A helical protein surface that mixes exposed aromatic and aliphatic side chains with charged and polar ones poses a double problem: a binder must cover the oily groups while leaving the polar groups a partner or access to water. The site considered here, on ribosomal RNA small subunit methyltransferase G from Spirochaetales, was of this kind.

The target sequence, possibly one domain of the protein, was: MNILENGLSCLGFDEKKQKAVLPQLEAYVSELLLFNKVYDLVGTNSRDEVYTRHILDSLAPFTIIQTLVEERGFSEKIKPCFVDIGSGAGLPGIPLAICFPEFSFSLLERMSRRCAFLENVLSILQLENAQVLNTEAEKYTGEGFDFAVFRAFRPLDIKMTETILSLLKPEGLALAYKGKKDKIEIEMKEIQALVGEDWNLRELALPFLDSLERHLVIFKAVSN

The starting design was a 63-residue helical minibinder: DDDDNDSIRRLLVKILRILRAMMRELDGDSDVAVAVVELYFAVFEKLKSLFSSGETRRFLAED

The two are predicted to dock like this:
């Protein structure tokens, strides 16, 4: 078993699930590495680092996401719609779309060159539950989403949070991949007027990166 | 017509596969590598302009 296979086992993927998703995950990693030569899509050309820092990081909240979807009444008959805000190279949206084929994913990205890469990936992988939305998040005017996912590389502020919340349906949830707890607590106080105090922090166990502090921050618009 | 579109589809997919093989062999910091990637996406956009998203995905999966 390679690093990706071992990491999926650590995240609780059984052999049947791994067999179902590994071909597409490996194909996605190959697409990232192929185009990274020119596009600087990820900060590494190491396949092993792409597995750990990007694929397994994206999938770390798999069980948490599954539980959240079930708790909110979604099913085979009522499927949730996800948006990946500022998807970039497709992280976390493409790994999640591969592993949740029953959910719908919209990869929101403003840069046309990144959107071209994403469309190529969807085609090579035959990933039918995902689509690319080439727009700025602030200009999106379609149906709201049940969940927003994103890897947040900078602190959440009022303007960014207003945009995130504008993409959600009433009671929709934002799922932010973030790092250290103490920095998250400062950020959440800054946006308290928008999200209130009813937010949750879930620790993420990253296979092979045990020393790296990672969390999923779960929040929604404050009730009026 | 449908036969002409099918021939064009096969040609475009073949070109994309050749460009991918070239991309695997080239150094990323060369002007040639940048040009090959740009050509890849130009051909890919042409395929998308002639066929639906579902058709394009299916065509690229075929050998």

All structures and outcomes were computed rather than measured, by predicting each complex and assessing its interface.

In the starting model, the binder's second helix laid V34, V37, Y40, F41 and F44 across a target surface that included F35, V38, Y39 and N120. The first helix met the target between E31 and K37, and the third between S123 and L127. Each variant was built on the best design so far, termed the working design, and compared with it.

The first variant was M23A/K48M. Binder M23 lay against target L34 and F35 and made a backbone hydrogen bond to K37, while binder K48 grazed target E119. The ranking hardly moved, and the mutations were not kept. A23 retained only the hydrogen bond, M48 rested on target E119, and binder F41 and E45 reached target R113. Gains on the second helix may have offset the lost packing.

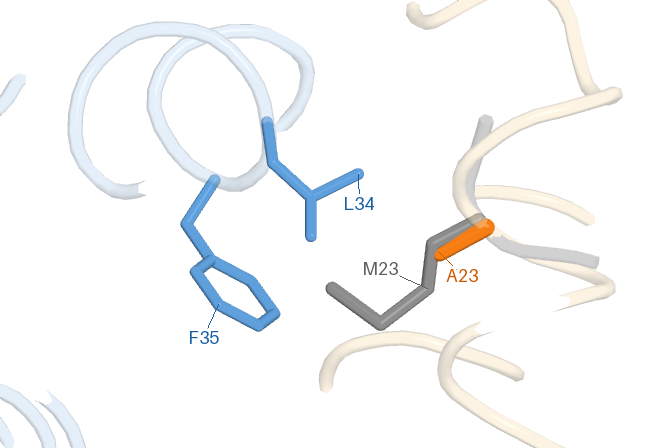
Binder mutation M23A beside target L34 and F35, with the old side chain gray, the new one orange and target residues blue. These views use one predicted model apiece and draw its polar contacts as dashes; the discussion ignores those that don't recur across predictions.

R20M/G28W replaced an arginine that formed a salt bridge with target E31 and a loop glycine that brushed target K37 and V38. This variant ranked far worse and was discarded. The binder could not be placed reliably, so no new contacts could be read. Loss of the charge pair, a bulky ring in the loop, or both could have been responsible.

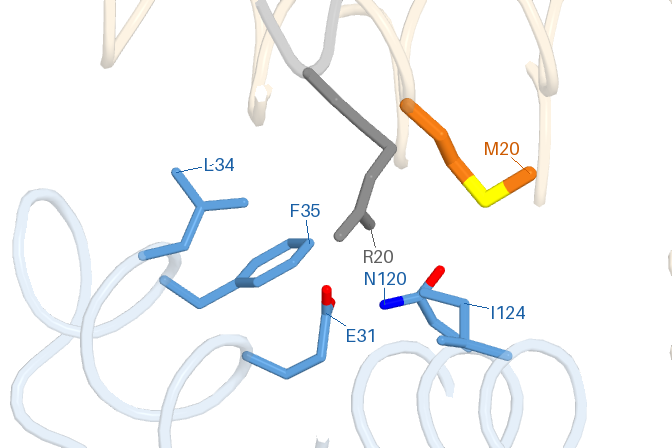
R20M, with target E31, L34 and F35.

G28D changed the same glycine, at the fringe of target K37 and V38, by itself. It ranked about the same and was not adopted. The aspartate formed a salt bridge with target K37 and a hydrogen bond to target N45, while backbone bonding to K37 was lost at binder M23 and gained at D29. Exposed charge pairs often barely repay the cost of shedding water, which may have applied here.

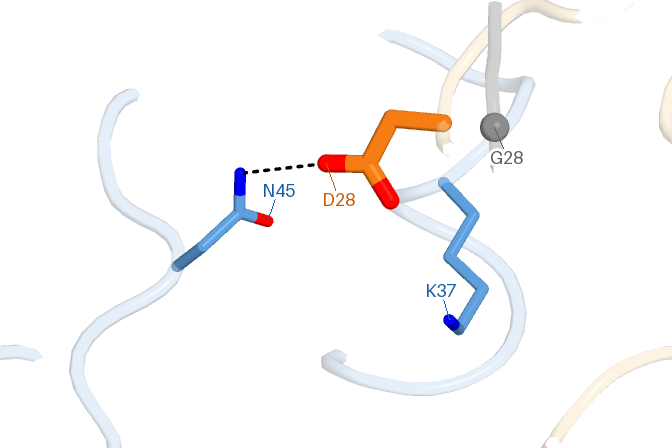
G28D, with target K37 and N45.

On the third helix, S53R/R57S altered a serine with no stable target contact and an arginine that leaned on target S123 and hydrogen-bonded to the L127 backbone. The pair ranked better and became the working design. R53 lay along target L122 and bonded to the backbone of L127 and A130, while S57 bonded to the target S123 backbone and touched S123 and Q126. Position 53 seemed to offer arginine a better approach to these backbone groups, although neither mutation was tested alone.

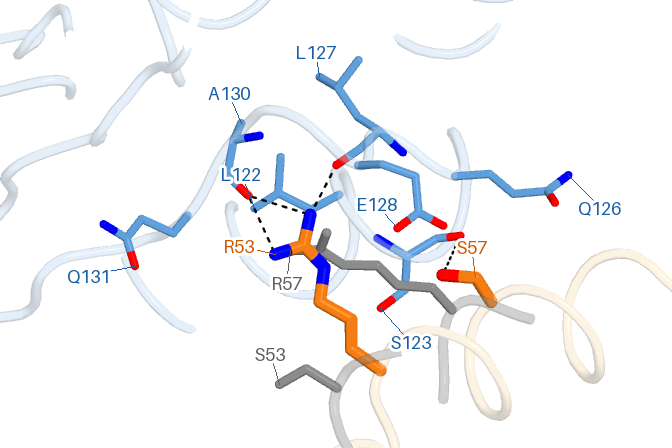
S53R/R57S, with target L122, S123, Q126, L127 and A130.

R20S/S57L replaced the binder's salt-bridge partner for target E31 and the serine bonded to the target S123 backbone. The result ranked far worse and was dropped. S20 scarcely reached target L34, and L57 touched target S123 without a hydrogen bond. Binder R53 and L60 also lost their packing against target L122 and I124, respectively. Either missing polar interaction could have contributed.

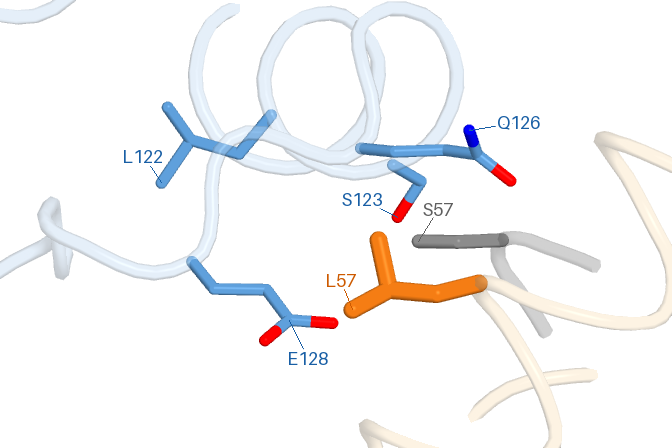
S57L, with target L122, S123, Q126 and E128.

T56I exchanged a threonine that made only glancing contact with target S123. It ranked better and was carried forward. The isoleucine was just as peripheral, and binder S57 ceased to pack against S123, so the contacts did not explain the gain. Isoleucine generally suits a helix better than threonine and may have steadied this one.

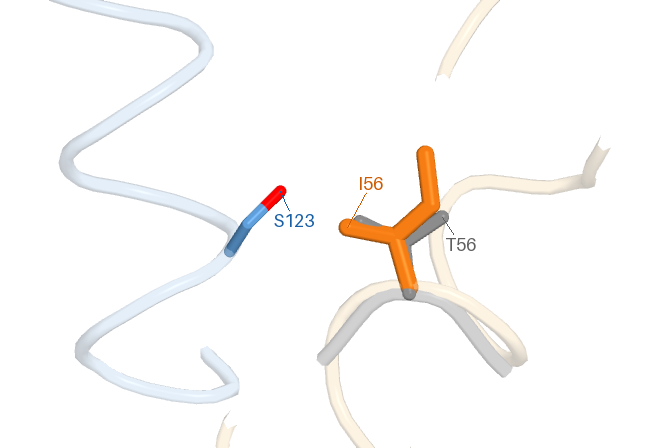
T56I, with target S123.

G28D/G54E combined the loop mutation near target K37 and V38 with one at a glycine that had no lasting target contact. The variant ranked level with the working design, which stayed as it was. D28 again paired with target K37, whose backbone-mediated bonds shifted from binder M23 and R24 to L26 and D29. Interactions appeared to have been traded rather than added.

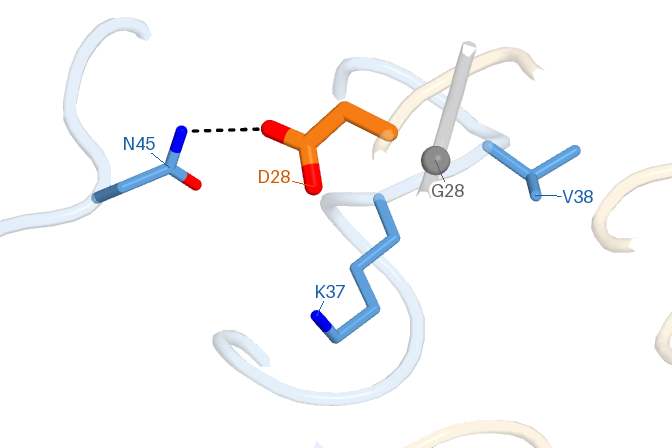
G28D, with target K37, V38 and N45.

F41V shrank a binder residue whose ring lay among target F35, Y39, A116 and F117. It ranked about the same and was not retained. Valine kept contact with A116 alone, suggesting that the full reach of the ring was dispensable.

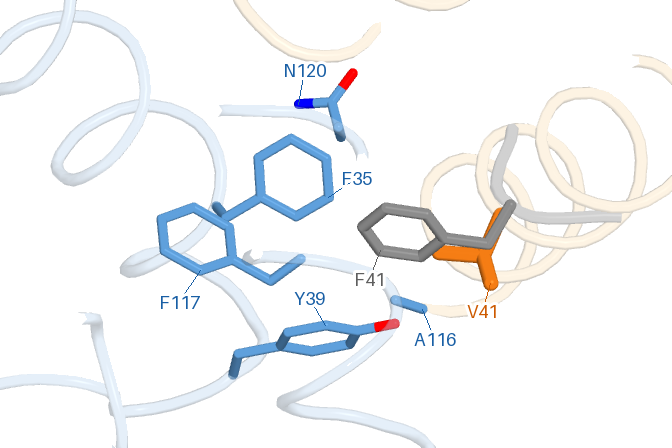
F41V, with target F35, Y39, A116 and F117.

G28D was then tried alone on the current working design, where the glycine still skimmed target K37 and V38. Again the ranking was essentially unchanged, and glycine stayed. The salt bridge to K37 returned and binder L26 gained a backbone bond to that lysine, but binder K48 left target E119, perhaps cancelling any benefit.

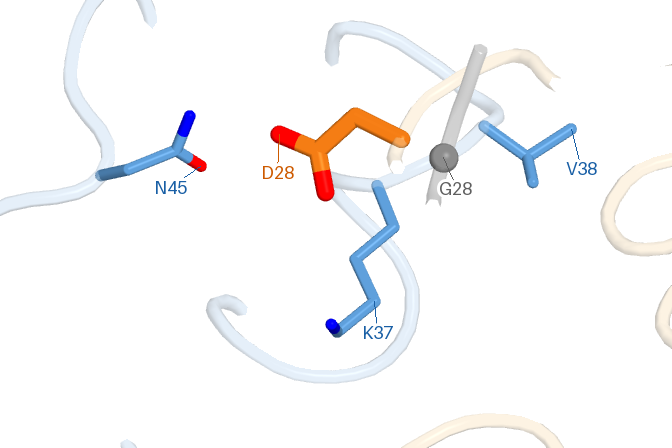
G28D, shown near target K37, V38 and N45.

R24A/G28D coupled that loop mutation to the removal of an arginine that made a backbone hydrogen bond to target K37. This ranked neither better nor worse and was set aside. A24 only brushed target L34 and K37, while D28 touched K37 and bonded to target N45. New backbone bonds from binder L26 and D29 to K37 may have compensated.

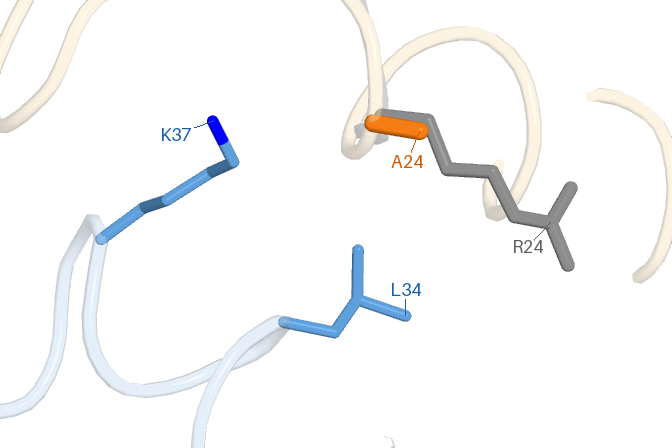
R24A, with target L34 and K37.

R20K exchanged the arginine paired with target E31 for lysine. The two designs ranked alike, and arginine was kept. K20 preserved the salt bridge and lay against target L34, while binder E38 paired with target R113. A positive charge at position 20 thus seemed to serve in either form.

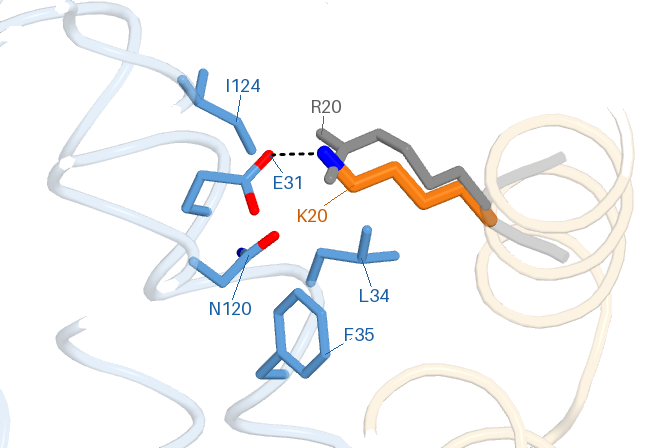
R20K, with target E31, L34 and F35.

R20E/K48M reversed the charge facing target E31 and replaced a lysine that rested on target E119. It ranked worse and was rejected. E20 touched target L34 but brought its carboxylate close to that of E31, whereas M48 maintained the E119 contact. Repulsion was the likelier cause, though it was not isolated, and new contacts from binder E38 and F41 to target R113 did not make up the difference.

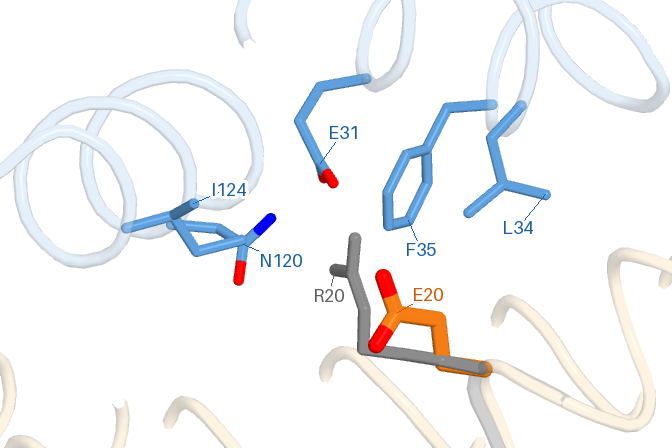
R20E, with target E31, L34 and F35.

G54E alone altered a third-helix glycine with no persistent target partner. The ranking held steady, as did the working design. The glutamate found no partner either, and probably faced solvent.

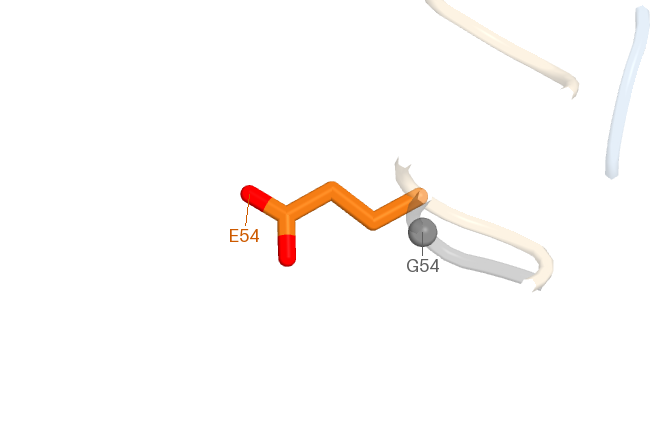
G54E, with no target residue near enough to be drawn.

F41L put an aliphatic side chain in place of the ring contacting target F35, Y39, A116 and F117. It ranked on a par with phenylalanine, which remained. Leucine reached all of these except F117, and binder E38 formed a salt bridge with target R113. As with valine, a nonpolar group appeared sufficient.

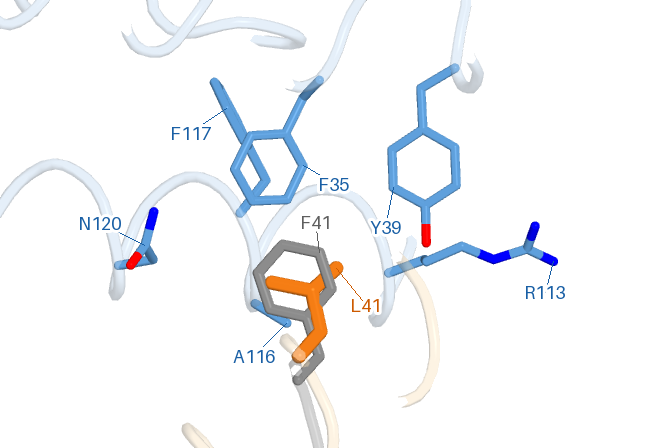
F41L, with target F35, Y39, R113, A116 and F117.

G28P/S57R changed the glycine near target K37 and V38, along with the serine that bonded to the target S123 backbone and touched Q126. The combination ranked far worse and was abandoned. P28 pressed against target K37, R57 merely skirted target S123 and Q126 to E128, and binder K48 lost target E119. Proline may have strained the loop, or arginine, present at position 57 initially, may have fitted poorly once binder R53 occupied the same region.

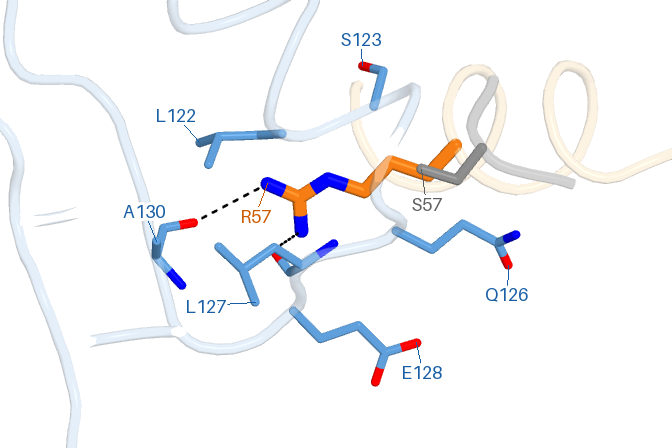
S57R, with target S123, Q126, L127 and E128.

R24E reversed the charge of a binder residue that made a backbone hydrogen bond to target K37. The variant ranked much as before and was not taken up. E24 made the same bond, consistent with an interaction indifferent to side-chain charge.

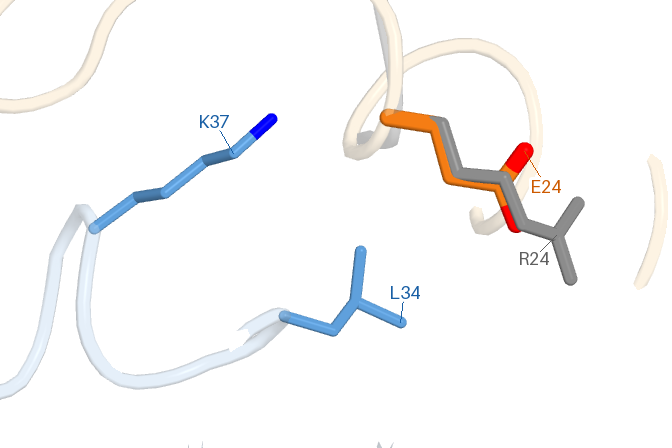
R24E, with target L34 and K37.

F41S placed a small polar residue where the ring had met target F35, Y39, A116 and F117. It ranked worse, so phenylalanine was retained. Serine hydrogen-bonded to target Y39 and binder E38 paired with target R113, but the packing at position 41 was gone. Since valine and leucine were tolerated, the penalty probably came from leaving this patch without nonpolar cover.

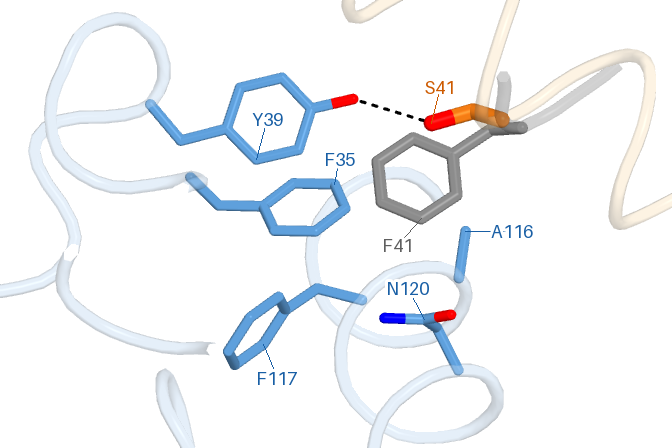
F41S, with target F35, Y39, A116 and F117.

The best design overall carried S53R/T56I/R57S. It ranked far better than the start, and its interface was predicted with confidence.

Its sequence was: DDDDNDSIRRLLVKILRILRAMMRELDGDSDVAVAVVELYFAVFEKLKSLFSRGEISRFLAED

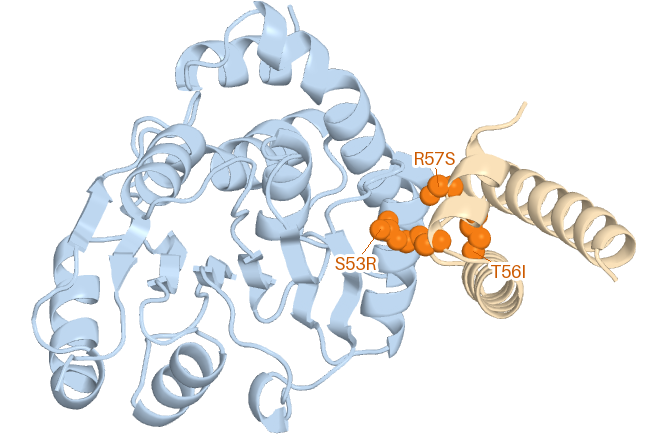
The final complex, with the target pale blue, the binder pale orange and side chains that differ from the start as orange spheres.

Taken together, the predictions favored a nonpolar central helix flanked by polar anchors. Binder V34, V37, Y40, F41 and F44 covered the target around F35, V38, Y39 and A116 to S123. Of these only position 41 was varied, and it accepted phenylalanine, leucine or valine but fared worse with serine. On one flank, the models favored arginine or lysine at binder position 20, opposite target E31. On the other, they favored R53 together with a small hydrogen-bonding S57, both directed at the target backbone, with isoleucine at position 56.

Acidic residues at binder positions 24, 28 and 54 brought no predicted advantage. The changes to avoid were loss or reversal of the positive charge at position 20, leucine or arginine at 57 alongside R53, and tryptophan or proline at 28, although each of these warnings rested on double mutants in which the blame could not be divided.